An aspartate on one helix of the target, excinuclease ABC subunit B from Paracoccaceae, stood out in this largely helical site: the starting antibody Fv hydrogen-bonded to it from both CDR-L1 and CDR-L3. Nothing was measured, and all structures and outcomes here are computed predictions.

Target sequence: MTWSAKAGLVLVLAGLAGCASPLQQCLIAANQDVLDIQRDLDEGRNAVRYGYRIERVTMPELITTVCYGPGGVASPCTRWSQEVQEIRHPVNRALEQERVDLLERQLARAQQQAAQAEAQCRATYPAE

Starting Fv: VH: EVQLVQSGAEVKKPGSSVKVSCKASGGTFSVFAISWVRQAPGQGLEWMGVIIPMLETINYAQKFQGRVTITADESTSTAYMELSSLRSEDTAVYYCARQDLDEPDSYLKYWGQGTLVTVSS VL: NFMLTQPHSVSESPGKTVTISCTRSSGSIVAGYIQWYQQRPGSAPTTVIYEGNKRPSGVPDRFSGSIDSSSNSASLTISGLKTEDEADYYCQSYRKSGGIGVFGGGTKLTVL

Predicted complex (target, then binder):
């Protein structure tokens, strides 16, 4: 895969959406599918490499903490708390590799479509 | 050339379930997606969900999440859509459509003939 | 979430050109890939345009699609209109990474 200066610029634009000019907002929208596919591709490549995917879930857990009674006296107590857990899901590496291969082909097509959409953006919102 | 043949029309009572089949014949092996789309009488098209059997990937439209189940049986080349807790608003023609994901020109190329599901008391 | 708005109906004479619009209510039209479907009465839909402007094999070249960011819309153009083009037409916005598709409300094309 040849390196492209345009790919680097897309990553910078993602952080500016809330203050972006109309041109910048259009360019971000034009590249949304490329960014989503790149994220999914990175996750898939990691799944092939490590053999699992991580799911992060928020689950209620009964935890021990400190409660204060009359006069400010500290004592142990239990309460429910929302805690984040990581669940590792083993994957079929061959299936994940097929998913990665599909995502790579889809990325190439999405980049071509993004270039066309960027041209529309620039025609619509000329440089200031 | 792929052909998609769907199961026949059904009449159902409210609160029951329906399972529509979509059998593929012909064509060459490829990674493909099967989408389910419905159309109420006199109304437009509505996307319900998609399955990619080889990749074990399923997505549902939020409107149908919890009521729709899409499955596939690769040994019989048949996809299924089951819709539960039927209401009269679910009266529609239900279509399956196939998109081959390995082709450079990937789009919903093959459509089933449609299955009319009527929900009435 | 967003909607795609199409005119309810359009009509035009044989041999002429008709354009059917598809306007996105929120977010940019370029954030998704645009498909166009033709549906004749009593039949399943068929794809006449995909990915904004691409034509499936077997679809006549008098069917074309375009995107206009300034009006936040897509268009289906049918030139050399024939009586067999009389049908309902639906646009759809789709993202490959999410698999989620939104259909427009449909346009009835009458050829007079």
């Amino acid at each position: 895969m040849t390196w492209s200066a345009k790919a680097g610029l897309v990553l910078v634009l993602a952080g500016l959406a809330g203050c972006a000019s109309p041109l910048q907002q259009c360019l971000i929208a034009a590249n949304q599918d490329v960014l989503d596919i790149q994220r999914d591709l990175d996750e898939g490549r990691n799944a092939v490499r490590y053999g699992y995917r991580i799911e992060r879930v928020t689950m209620p857990e009964l935890i021990t903490t400190v409660c204060y009674g009359p006069g400010g006296v500290a004592s142990p107590c239990t309460r429910w708390s929302q805690e984040v857990q990581e669940i590792r899901h083993p994957v079929n590496r061959a299936l994940e590799q097929e998913r990665v291969d599909l995502l790579e082909r889809q990325l190439a097509r999405a980049q071509q479509q993004a270039a066309q959409a960027e041209a529309q953006c620039r025609a619509t919102y000329p440089a200031e | 050339e792929v052909q998609l043949v769907q199961s026949g029309a059904e009449v159902k009572k409210p609160g029951s379930s329906v399972k529509v089949s979509c059998k593929a014949s012909g064509g060459t092996f490829s990674v493909f997606a099967i989408s389910w789309v419905r159309q109420a009488p006199g109304q437009g098209l509505e996307w319900m969900g998609v399955i990619i059997p080889m990749l074990e990937t399923i997505n549902y439209a939020q409107k149908f999440q919890g009521r729709v189940t899409i499955t596939a049986d690769e040994s019989t080349s048949t996809a299924y859509m089951e819709l539960s807790s039927l209401r009269s608003e679910d009266t529609a023609v239900y279509y399956c459509a196939r998109q081959d994901l390995d082709e450079p020109d990937s789009y919903l190329k093959y459509w089933g003939q449609g299955t009319l599901v009527t929900v009435s008391s | 979430n967003f909607m795609l708005t199409q005119p309810h109906s359009v009509s035009e004479s044989p041999g002429k050109t008709v354009t059917i619009s598809c306007t996105r209510s929120s977010g940019s039209i370029v954030a998704g890939y645009i498909q166009w479907y033709q549906q004749r009465p009593g039949s399943a839909p068929t794809t006449v345009i995909y990915e904004g402007n691409k034509r499936p094999s077997g679809v006549p070249d008098r069917f074309s699609g375009s995107i206009d960011s300034s009006s936040n819309s897509a268009s289906l153009t049918i030139s050399g209109l024939k009586t067999e083009d009389e049908a309902d037409y639906y646009c759809q916005s789709y993202r490959k990474s999410g698999g989620i598709g939104v259909f427009g409300g449909g346009t009835k094309l009458t050829v007079l």

Antibody residues carry H: or L: for the heavy or light chain and are numbered sequentially along each, while target residues have no prefix. The aspartate, Asp33, was met by L:Tyr33 and L:Ser97. The heavy chain lay along the stretch from Leu95 to Arg105. Each trial was compared with the reference, the best design up to that point.

The first trial, L:Ser28Gly in CDR-L1, sent computed binding sharply down. The serine had only grazed Ala29, yet with glycine the antibody could not be placed reliably. So faint a contact does not explain the drop, although glycine may have loosened the loop.

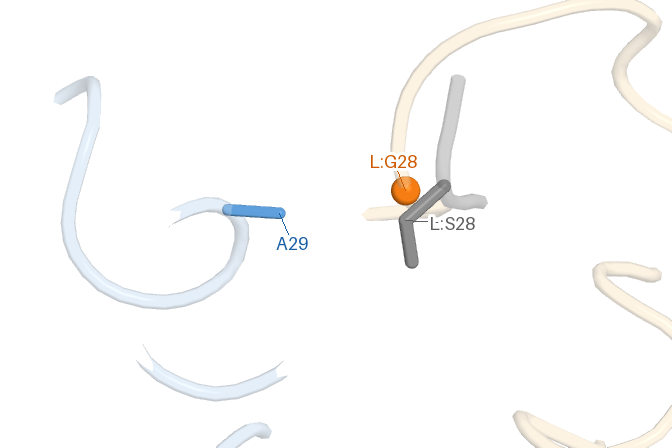
L:Ser28Gly is laid onto the reference pose, with the old side chain in gray, the new residue in orange and target Ala29 in blue. The close-ups each come from a single predicted structure, whose polar contacts are dashed; only those that persist from model to model count as bonds in the text.

With L:Ser28Phe, computed binding went up by a wide margin. Where serine had hardly reached the target, the ring lay against Gln25, Cys26, Ala29 and Tyr125, though L:Val30 lost its own contact with Ala29. A broad nonpolar face probably suited this patch because it could cover surface that a small residue left open. This variant became the reference.

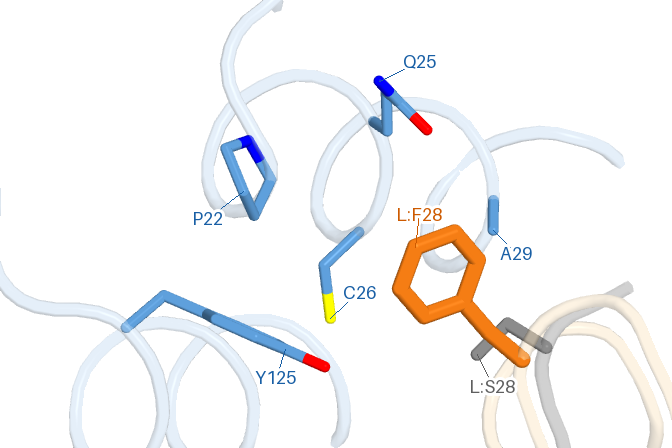
L:Ser28Phe is shown with target Pro22, Gln25, Cys26, Ala29 and Tyr125.

L:Ala31Ile, in the same loop, left computed binding about level. Isoleucine turned a glancing approach to Ala29 into packing, and L:Val30 shifted from Ala30 to Gln120. At Asp33, L:Ser97 gained packing while L:Tyr33 lost both packing and its hydrogen bond. Gains and losses may have cancelled, and alanine stayed.

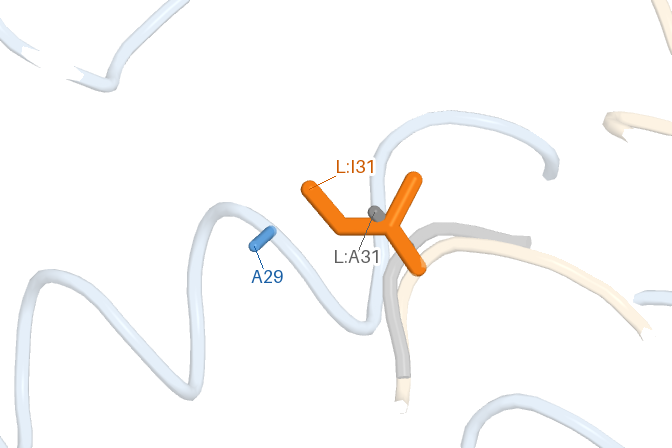
L:Ala31Ile appears beside target Ala29.

In CDR-L3, L:Arg95Asn brought computed binding far down. The arginine had rested against Gln32 and formed a salt bridge with Asp36, whereas the variant had no dependable pose. Asparagine, short and neutral, presumably lacked the reach and charge to engage that acidic side chain.

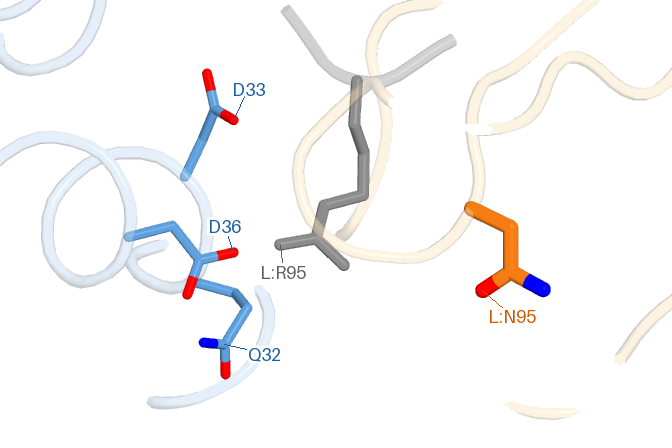
L:Arg95Asn is overlaid on the reference pose near target Gln32, Asp33 and Asp36.

Computed binding hardly moved with H:Glu103Asp in CDR-H3. Either acid only skimmed Arg109, so shortening the side chain apparently disturbed little. Glutamate was retained.

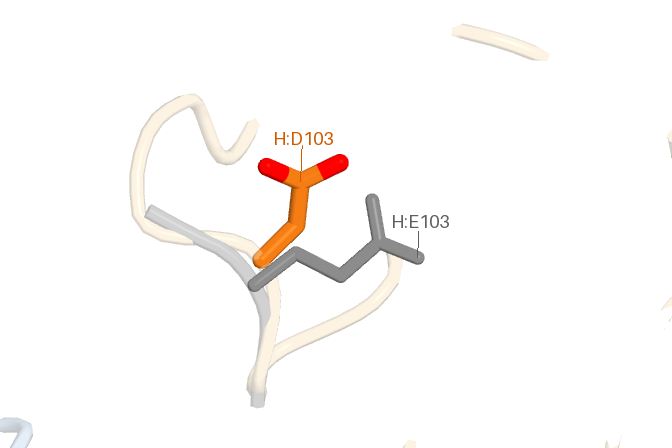
H:Glu103Asp is shown with no target residue near enough to draw.

The next trial, L:Val30Trp in CDR-L1, drove computed binding steeply down. Valine had fitted against Ala30 and Ala117, and no trustworthy arrangement emerged with tryptophan. Its large ring system was probably too bulky for a spot so close to the helices.

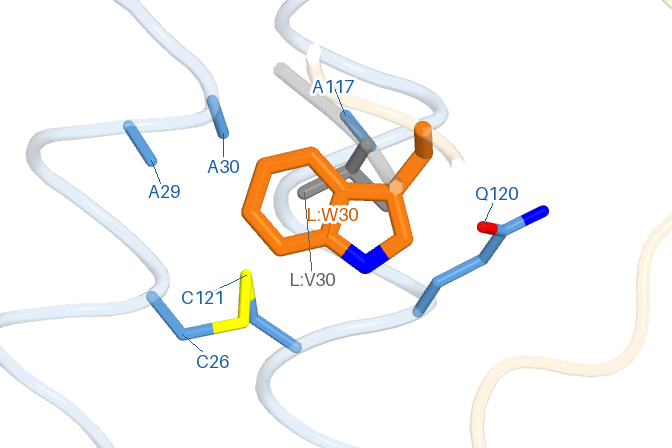
L:Val30Trp is drawn among target Cys26, Ala29, Ala30, Ala117, Gln120 and Cys121.

After L:Val30Met, computed binding went down, though less severely. Methionine kept the Ala117 contact and exchanged Ala30 for Cys26. Meanwhile, framework residues L:Ile67 and L:Ser69 lost their backbone hydrogen bonds to Gln120, and L:Tyr33 stopped packing against Asp33. The longer side chain seemed to fit only at its neighbours' expense.

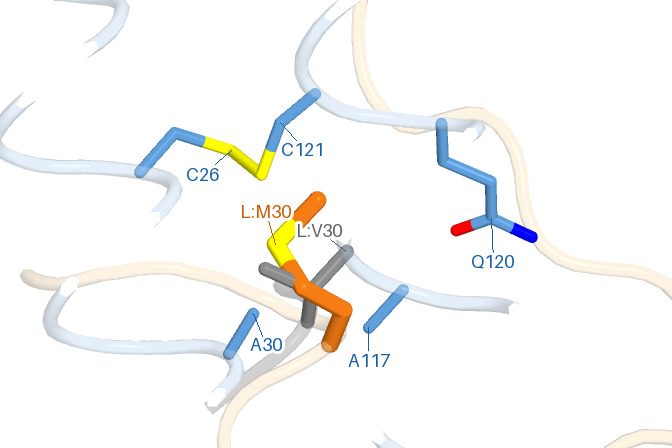
L:Val30Met is shown with target Cys26, Ala30, Ala117, Gln120 and Cys121.

L:Lys96Ile in CDR-L3 pushed computed binding up. Lysine had held its positive charge near the likewise positive Arg109. Isoleucine made a backbone hydrogen bond to Asp33 and nestled against Ile37, Gln106, Arg109 and Ala110, while L:Arg95 lost its packing with Gln32. Relief of repulsion and added packing were both plausible causes, which this trial could not separate. The change joined L:Ser28Phe in the reference.

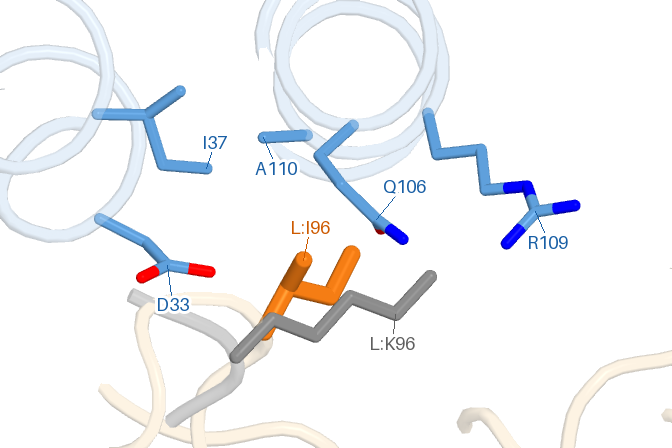
L:Lys96Ile appears with target Asp33, Ile37, Gln106, Arg109 and Ala110.

Computed binding went a long way down with L:Arg95Ser. In this reference, arginine had leaned on Asp33 and paired with Asp36, and with serine the complex could not be modelled with confidence. A small hydroxyl group appeared no better a substitute for the long, charged side chain than an amide had been.

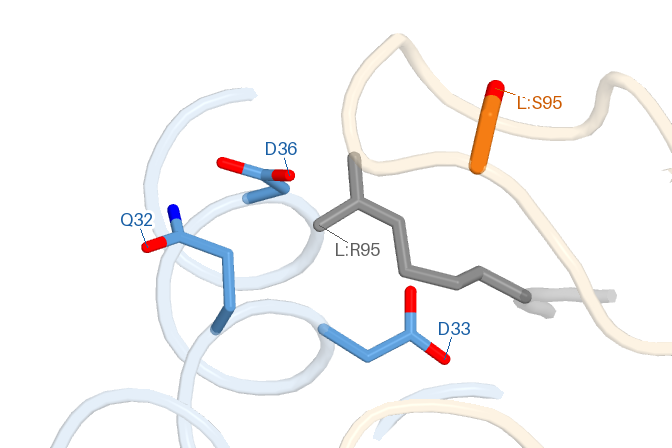
L:Arg95Ser is laid onto the reference pose beside target Gln32, Asp33 and Asp36.

L:Ile96Leu made no appreciable difference to computed binding. Leucine preserved the backbone bond to Asp33 and the packing with Ile37 and Arg109, but gave up Gln106 and Ala110. Elsewhere, H:Met54 picked up Glu98. The exact branching seemed unimportant, and isoleucine remained.

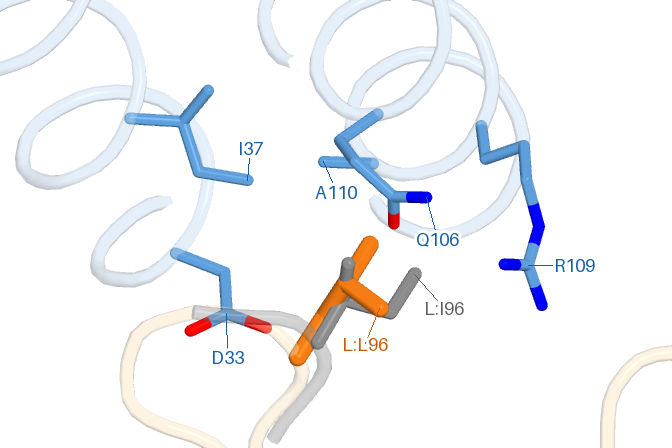
L:Ile96Leu is drawn with target Asp33, Ile37, Gln106, Arg109 and Ala110.

Back in CDR-L1, L:Val30Tyr took computed binding down. Tyrosine touched Ala117 and Gln120 but left Ala30. L:Ser69 gained a hydrogen bond to Thr124 and H:Met54 met Glu98, yet L:Ala31 came away from Ala29 and the framework's backbone bonds to Gln120 vanished again. Every larger replacement for valine had fared worse, which suggested limited room.

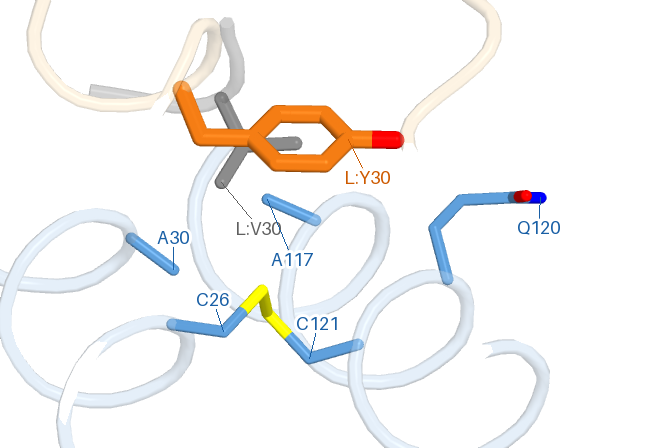
L:Val30Tyr appears among target Cys26, Ala30, Ala117, Gln120 and Cys121.

With L:Ile96Arg, computed binding held about steady, and the reference stood. Arginine lost isoleucine's packing and backbone bond and merely brushed Asp33. The heavy chain may have compensated: H:Val31 met Leu102, H:Met54 met Glu98, and H:Leu101 traded Leu102 packing for a backbone hydrogen bond to Gln106. Since a positive residue was tolerated here, charge alone could not explain lysine's poorer showing.

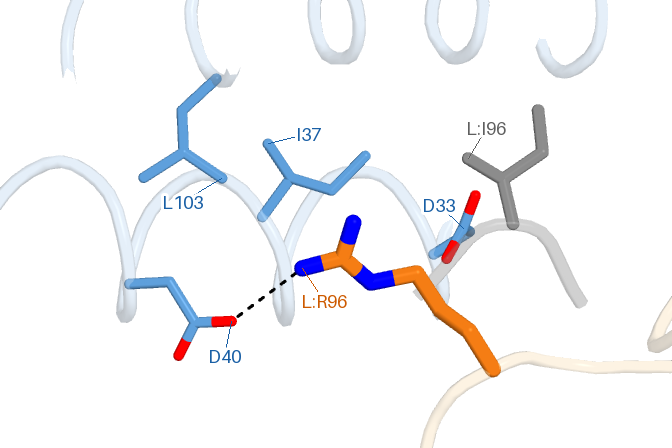
L:Ile96Arg is shown with the reference laid onto the new pose, near target Asp33, Ile37, Asp40 and Leu103.

L:Ile96Pro left computed binding essentially unchanged and was not adopted. Proline scarcely reached Asp33 and made none of isoleucine's packing contacts. H:Val31 gained contact with Leu102, H:Met54 with Leu95 and L:Arg95 with Gln32, while L:Ala31 lost Ala29. Packing at this position again looked dispensable.

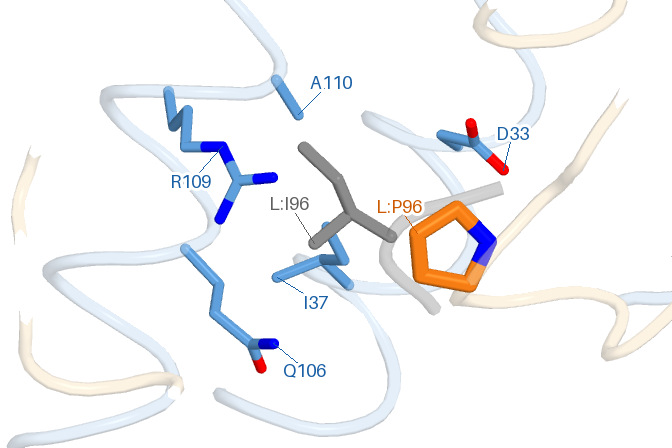
L:Ile96Pro is drawn beside target Asp33, Ile37, Gln106, Arg109 and Ala110.

In CDR-H1, H:Val31Lys moved computed binding up. Valine had been at the edge of contact with Leu102, whereas lysine packed against it, probably through the long hydrocarbon stem that lets this charged residue serve as a nonpolar partner. H:Met54 also gained Glu98, and H:Leu101 gained packing and a backbone hydrogen bond with Gln106, although H:Leu55 lost its packing with Arg99. Some of the benefit may have come from this wider adjustment. The change entered the reference.

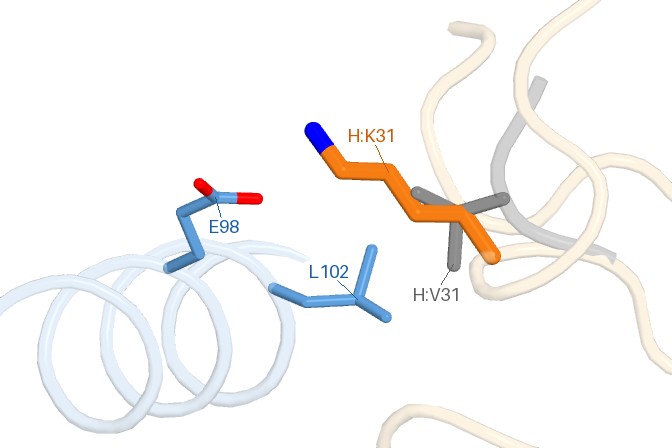
H:Val31Lys is shown with target Glu98 and Leu102.

Computed binding stayed roughly flat after L:Ile96Ser, so isoleucine was kept. Serine retained the backbone bond to Asp33 and added a side-chain hydrogen bond there, while shedding the packing with Ile37 and Arg109. With such different residues performing alike, the earlier gain probably owed more to removing lysine than to any special fit of isoleucine.

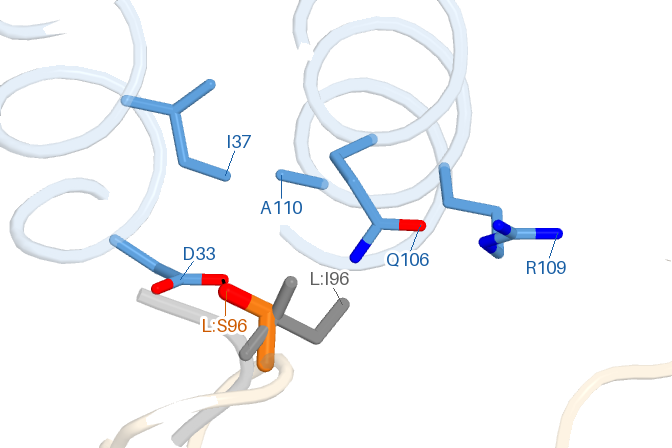
L:Ile96Ser appears with target Asp33, Ile37, Gln106, Arg109 and Ala110.

L:Arg95Asn, repeated on the updated reference, sent computed binding sharply down. Here arginine had packed against Gln32 and Asp33 and formed salt bridges with Asp33 and Asp36, and asparagine once more yielded no reliable placement. The gains elsewhere had evidently not made this charge pairing expendable.

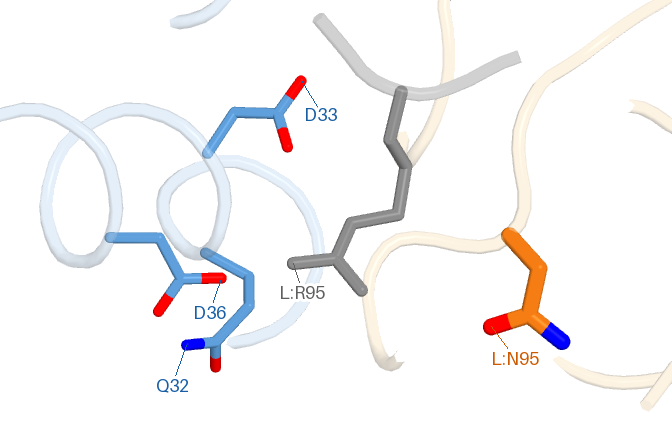
L:Arg95Asn is superimposed on the reference pose with target Gln32, Asp33 and Asp36.

The best design overall was L:Ser28Phe + L:Lys96Ile + H:Val31Lys, with computed binding far above the start and a confidently predicted interface.

Final Fv: VH: EVQLVQSGAEVKKPGSSVKVSCKASGGTFSKFAISWVRQAPGQGLEWMGVIIPMLETINYAQKFQGRVTITADESTSTAYMELSSLRSEDTAVYYCARQDLDEPDSYLKYWGQGTLVTVSS VL: NFMLTQPHSVSESPGKTVTISCTRSSGFIVAGYIQWYQQRPGSAPTTVIYEGNKRPSGVPDRFSGSIDSSSNSASLTISGLKTEDEADYYCQSYRISGGIGVFGGGTKLTVL

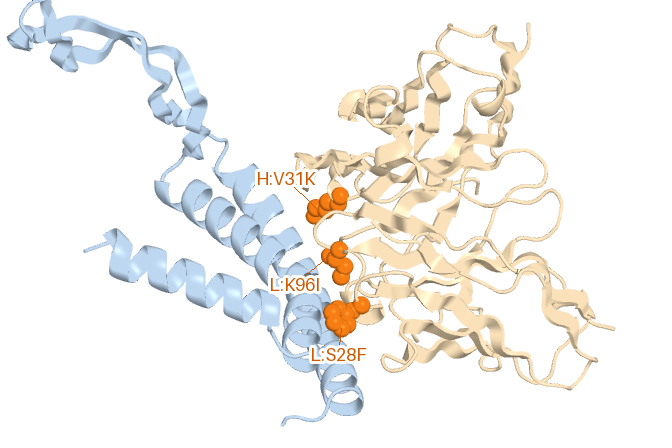
The whole final complex is shown with the target in pale blue, the antibody in pale orange and the side chains that differ from the start as orange spheres.

Against this target, the predictions favored above all a long, positive side chain at L:95, where arginine faced Asp33 and Asp36, and a broad aromatic one at L:28, where phenylalanine covered Gln25, Cys26, Ala29 and Tyr125. They preferred compact valine at L:30 beside Ala117, and the reach of lysine at H:31 toward Leu102. L:96 accepted nonpolar, polar and even arginine side chains. Supporting contacts, whose residues were never varied, included L:Tyr33 and L:Ser97 with Asp33, L:Glu51 with Gln113, the light framework with Gln120, H:Asp102 with Arg105, and nonpolar H:Met54, H:Leu55 and H:Leu101 around Leu102. The predictions argued against short, neutral residues at L:95, glycine at L:28, added bulk at L:30 and lysine at L:96.